Side-chain replacements in a nanobody against a Sphingomonadaceae glutaredoxin

The starting design is a nanobody (VHH) that sits against a glutaredoxin from Sphingomonadaceae, using framework residues as well as all three CDRs. Every structure and binding outcome here is a computer prediction rather than a measurement.

Target sequence: MASAYRARGSAAAPIVIYGSRWCGITMMVRRHLDRAGIPYRFVDWEAHPEVRSELEWLAGGRLASPTIKLGGQVLVQPSMRELEWALARVGYR

Starting binder: QVQLVESGGGLVQAGGSLRLSCAASGFTISIIPIAWFRRAPGKEREFVAAIIGSGDRTYYADSVKGRFTISRDHAKNTVSLQMNSLRPEDTAVYYCAAFIVVVFQQLRRQFEEYWGQGTRVTVSA

The two are predicted to dock like this:
């Protein structure tokens, strides 16, 4: 039977950044990925209110920008160091 | 080794009910966030419901709020999704997912995702 591990071992999922375009941390993450030529999707929760309930539970009952899905990982408001470690783990750095 | 096994899918008429179950092994679910997601044909996977923390706080997508109930049985190490008032739009493969904590700070969090294989739910008109 398929296990939780299969989701981690399958083809690399795209990077998705959820959040607010007004958030400084989100802007820094996007700028970093843009400069590194790393593809990602940005999902603005103002334009896509349907994602808010998922984002709330990941952040413990509040909306937290950015929330990043990356290679079988979810990062809520990561430091740039944490982002770099996650990117390296999936082979981008 | 983390394993998640979904069960309880099937064919049901609109307006009916179905209860999905997610059995976890290789870890204790008591404090780990567990969520249900679904994927309808031709659509992206979407969030359905989550249960987190020792107090079993729950969260629901707007589309299922009031109709679906997520619950956790700590003794059986399972999470269930009671789906009532089913509609054809609920037709999808339903996945159970666990979010294993790597970093858990007040503001910063990091999880690793573990997914089951899914169970198919078909709601006929």

Numbering is sequential along each chain, not by an antibody scheme. The binder surrounds target Trp57 with Pro33, Ala35, Phe47, Ala50, Ile52, Tyr59 and Phe99. Its CDR3 runs alongside a target strand, where binder Arg109, Phe111 and Glu113 form backbone hydrogen bonds with target Val76, Val74 and Gly72, respectively. Each variant is compared with the baseline, meaning the best design so far.

Leu107→Arg changes a CDR3 residue that only grazes target Arg62, Val76 and Gln77. Carrying it, the binder is predicted to bind better than the starting design, and this becomes the baseline. Arginine brushes the same residues, so the contacts don't explain the gain.

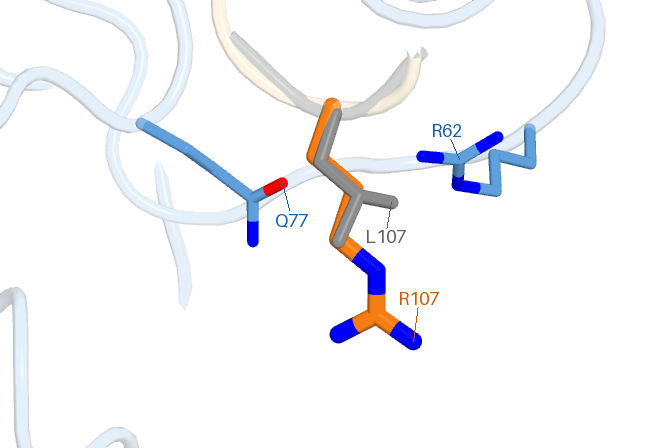
Binder Leu107→Arg near target Arg62 and Gln77, with the old side chain gray, the new one orange and target residues blue. Here and below, any dashes link polar atoms that lie close in one sampled model; the discussion ignores those that don't recur across predictions.

Phe111→Ser alters the CDR3 residue lying against target Leu58 and Val74. The modelled complex holds together far less tightly than the baseline, and the binder cannot be placed reliably. Serine probably leaves this hydrophobic patch uncovered.

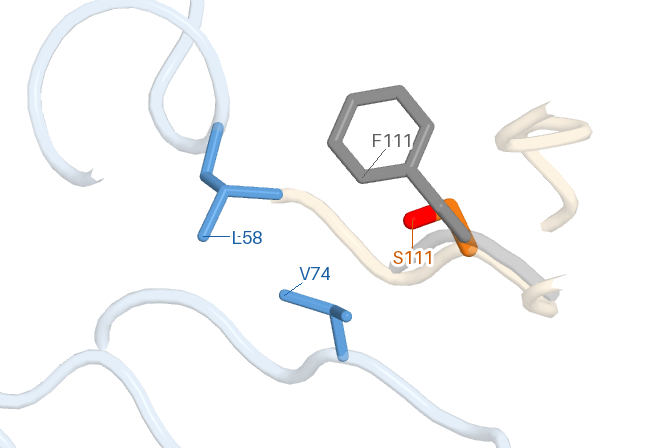
Binder Phe111→Ser with target Leu58 and Val74.

Ile52→Phe enlarges a CDR2 side chain touching target Trp57. Built into the baseline, it is expected to loosen binding greatly. No dependable arrangement emerges; the ring may be too bulky for the crowded space around the tryptophan.

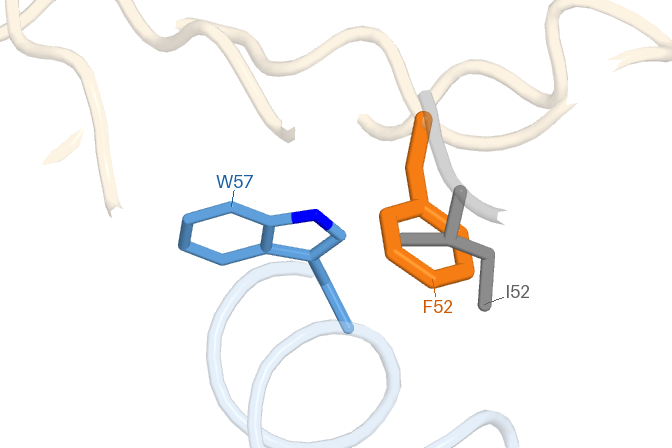
Binder Ile52→Phe beside target Trp57.

Glu113→Leu replaces a CDR3 residue that rests against target Gly72 and Val74 and bonds to the Gly72 backbone. The predicted binding outlook is strongly negative, with no trustworthy placement. Leucine could make the same backbone bond, which suggests that glutamate's charge or shape also matters.

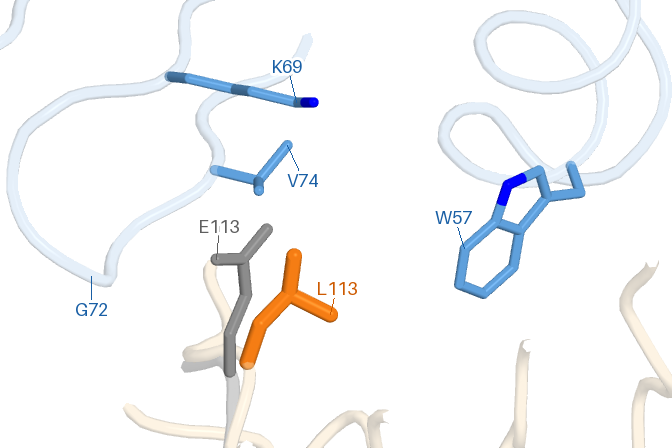
Binder Glu113→Leu with target Trp57, Lys69, Gly72 and Val74.

Pro33→Ser changes a CDR1 contact with target Trp57. With it, the binder is predicted to bind far worse, and its position becomes uncertain. Proline plausibly supplies both a nonpolar surface and a backbone restraint that serine lacks.

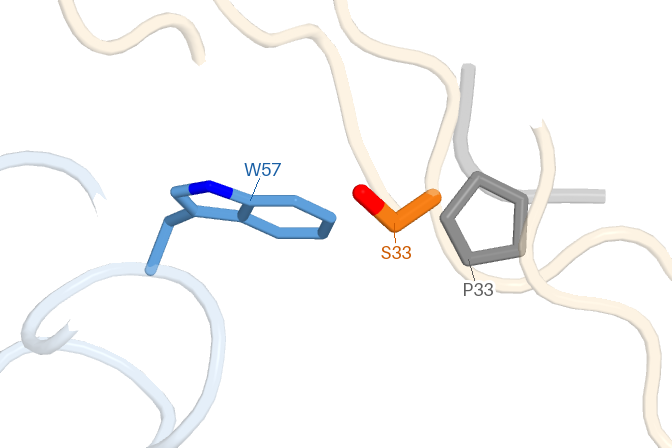
Binder Pro33→Ser, laid onto the baseline pose, beside target Trp57.

Glu112→Asp shortens a CDR3 side chain that forms a salt bridge with target Arg89. The complex is predicted to be tighter, so the baseline now carries both Arg107 and Asp112. Aspartate keeps that bridge and adds another with target Arg6, which it also lies against. Elsewhere, binder Val102 and Gln110 gain contact with target Trp85, and binder Gln3 with target Ser3. The shorter chain seems to position its charge where both arginines can reach it.

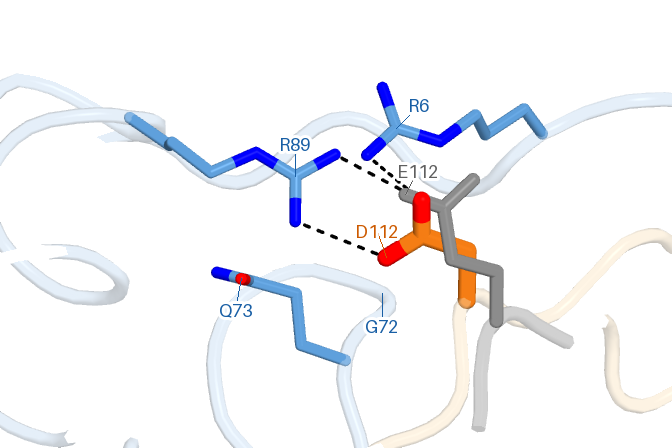
Binder Glu112→Asp with target Arg6, Gly72, Gln73 and Arg89.

Ile52→Phe is tried on this updated baseline, again at the contact with target Trp57. The replacement sharply weakens computed binding and leaves no reliable pose. Crowding remains a reasonable explanation.

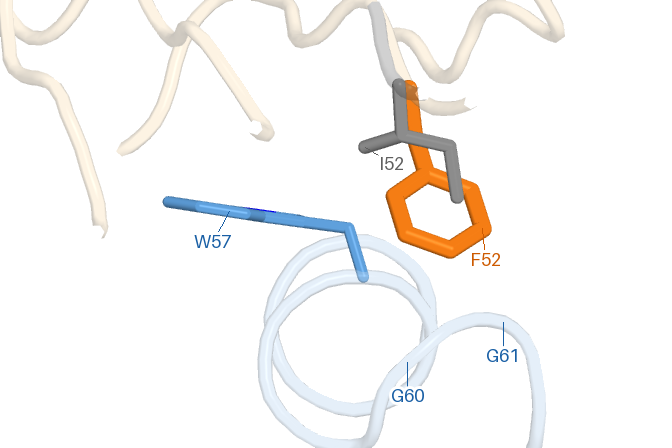
Binder Ile52→Phe with target Trp57, Gly60 and Gly61.

Arg108→Pro replaces a CDR3 residue that leans on target Glu82 and forms a salt bridge with it. The outlook for binding is, by prediction, much worse, and the new contacts cannot be read with confidence. Proline removes the charge, but it also restricts the backbone and cannot donate a hydrogen bond, so several causes are possible.

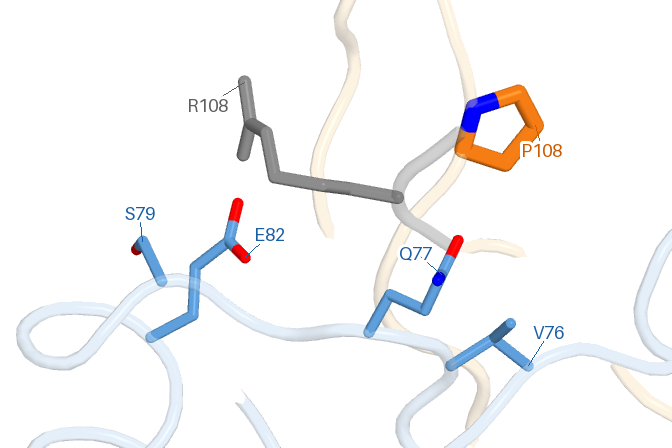
Binder Arg108→Pro, laid onto the baseline pose, near target Val76, Gln77, Ser79 and Glu82.

Phe111→Ser, now alongside Asp112, again removes the ring that meets target Leu58 and Val74. This binder is expected to bind far worse than the baseline, and it finds no convincing placement. The neighbouring salt bridges apparently cannot make up for lost hydrophobic contact.

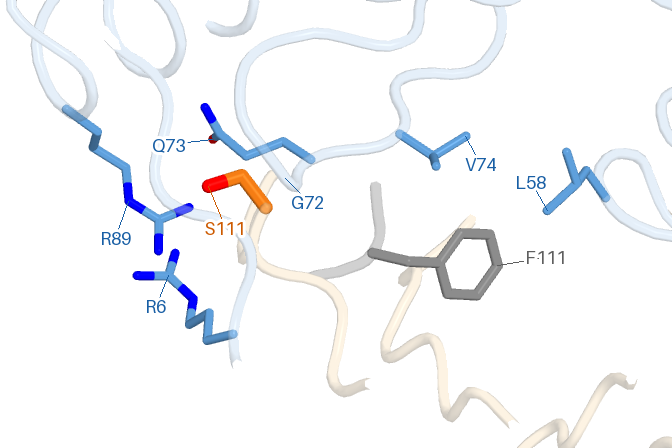
Binder Phe111→Ser, laid onto the baseline pose, with target residues including Arg6, Leu58, Val74 and Arg89.

Glu113→Leu also returns in the Asp112 background, at the contact with target Gly72 and Val74. The predicted complex is much weaker, and its geometry is uncertain. A branched, nonpolar side chain seems a poor substitute here in either background.

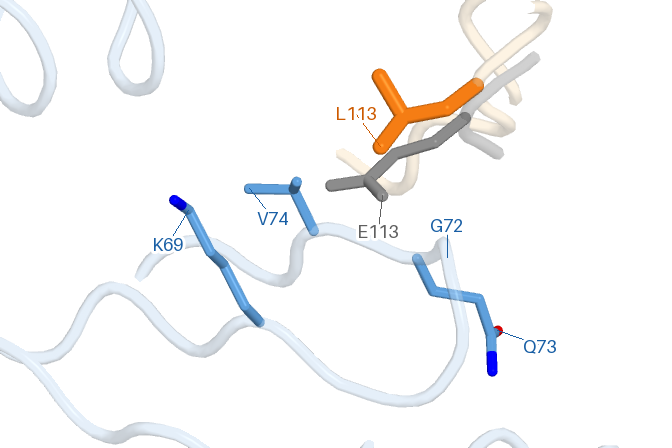
Binder Glu113→Leu with target Lys69, Gly72, Gln73 and Val74.

Phe111→Asn puts an amide where the ring covers target Leu58 and Val74. Introduced into the baseline, it loosens modelled binding severely, with no clear pose. Asparagine is probably too small and polar for this patch.

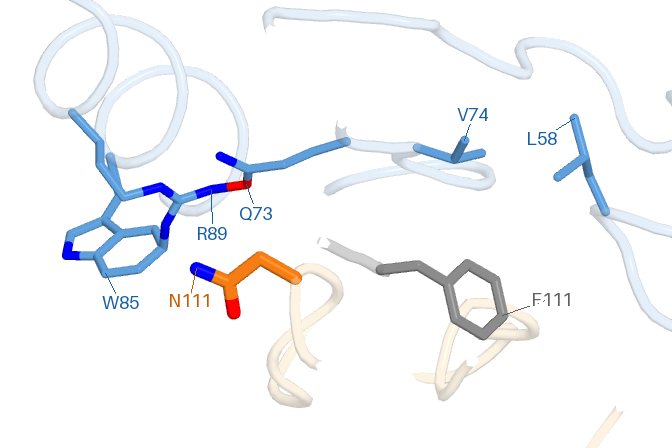
Binder Phe111→Asn with target Leu58, Gln73, Val74, Trp85 and Arg89.

Phe111→Leu offers the same target pair, Leu58 and Val74, an aliphatic side chain. The computed outlook is strongly unfavourable, and placement is again unreliable. Taken with serine and asparagine, this suggests that hydrophobicity alone is insufficient and that the ring's size or flat shape matters.

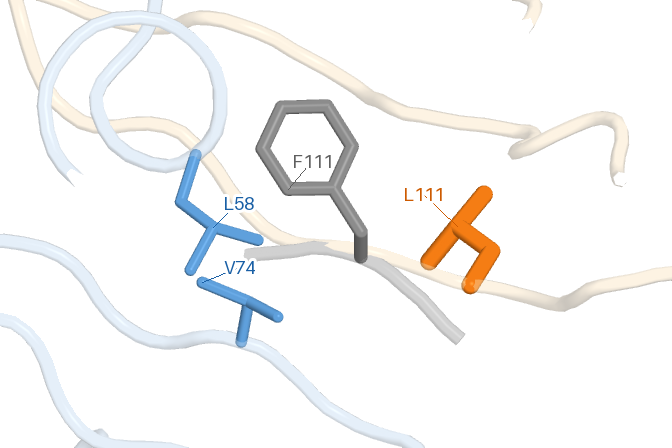
Binder Phe111→Leu beside target Leu58 and Val74.

Arg109→Val changes a CDR3 residue that contacts target Ala59 and Val76 and pairs with the Val76 backbone. Carrying valine, the binder is predicted to bind far worse, without a well-defined position. Although valine suits strands, it may lack the reach to cover what arginine's long chain does.

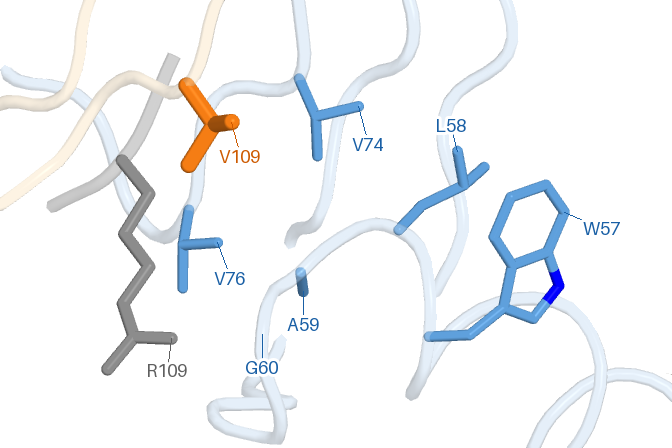
Binder Arg109→Val with target residues including Leu58, Ala59, Val74 and Val76.

Asp112→Lys reverses the charge that bridges target Arg6 and Arg89. The complex is expected to be far less tight than the baseline. Lysine makes neither bridge and only skims target Gly72, while binder Gln3, Leu4 and Phe99 lose contact with target Ser3, Ala4 and Leu58, respectively. Repulsion from the arginines is the likely cause.

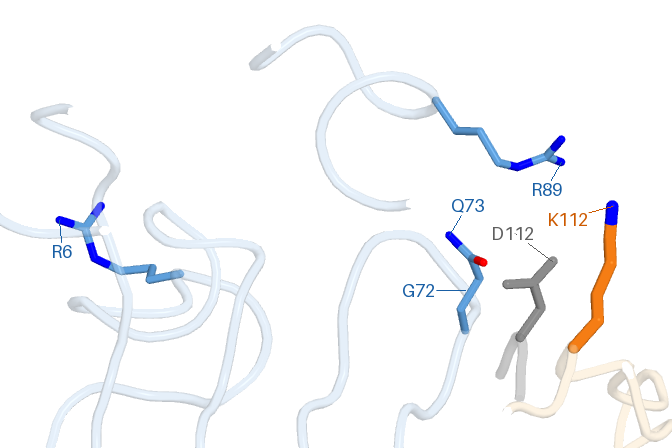
Binder Asp112→Lys with target Arg6, Gly72, Gln73 and Arg89.

Arg108→Ser puts a small polar residue at the salt bridge with target Glu82. The replacement roughly preserves predicted binding, and the baseline keeps arginine. Serine hydrogen-bonds to Glu82, and binder Arg107 settles against target Gln77. Meanwhile binder Asp112 loses its bridge to target Arg6, and binder Gln3 and Arg109 lose contact with target Ser3 and Ala59. The charge at 108 thus looks dispensable, so proline's problem is more likely its backbone or its inability to hydrogen-bond to Glu82.

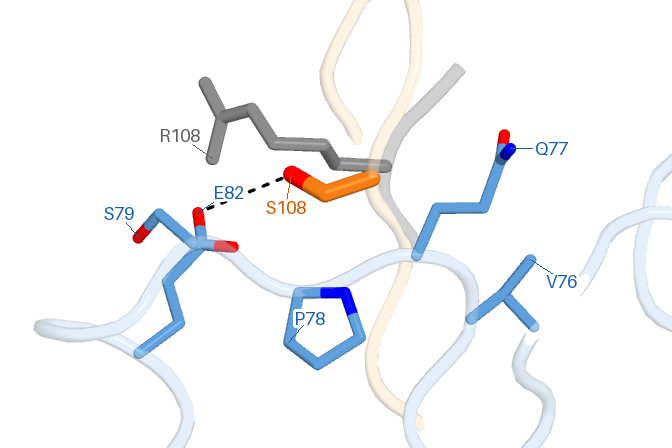
Binder Arg108→Ser with target Val76, Gln77, Pro78, Ser79 and Glu82.

Tyr114→Gln replaces a CDR3 aromatic residue resting against target Arg6. The predicted outlook is much poorer, with no credible pose to inspect. A ring can offer arginine a broad surface and a cation–π interaction, which glutamine presumably cannot match.

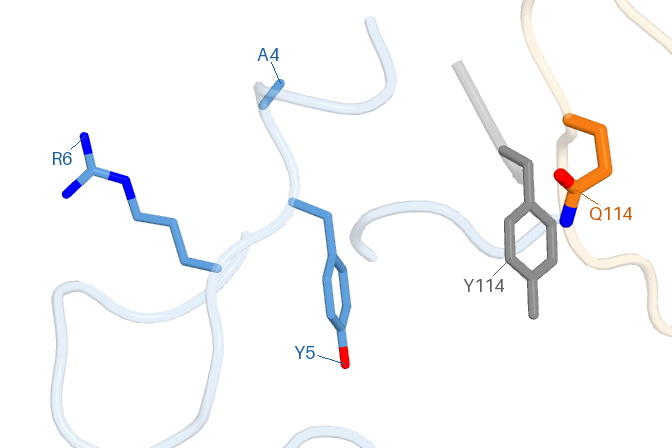
Binder Tyr114→Gln with target Ala4, Tyr5 and Arg6.

The best design overall carries Leu107→Arg and Glu112→Asp. It is predicted to bind better than the start, with moderate confidence in the interface. In this complex, binder Arg107 makes a backbone hydrogen bond with target Arg62, though their positive charges also lie close together, so its benefit remains hard to explain.

Final binder: QVQLVESGGGLVQAGGSLRLSCAASGFTISIIPIAWFRRAPGKEREFVAAIIGSGDRTYYADSVKGRFTISRDHAKNTVSLQMNSLRPEDTAVYYCAAFIVVVFQQRRRQFDEYWGQGTRVTVSA

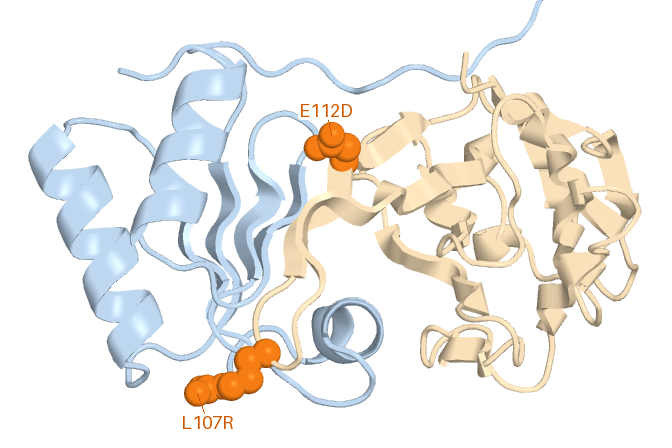
The final complex, with the target pale blue, the binder pale orange and the side chains from Leu107→Arg and Glu112→Asp as orange spheres.

For this target, the predictions favour a close-fitting, largely nonpolar pocket around its Trp57, including binder Pro33 and Ile52, and a CDR3 paired with its backbone from Gly72 to Val76. Along that CDR3, they favour long Arg109, aromatic Phe111 and glutamate at 113. A short acidic residue at binder 112 suits target Arg6 and Arg89, with binder Tyr114 against Arg6. Binder position 107 does better with arginine than leucine, and 108 accepts arginine or serine as a partner for target Glu82. The changes to avoid in the binder are serine at 33, a bulky ring at 52, proline at 108, valine at 109, positive charge at 112, leucine at 113, and loss of the ring at 111 or 114.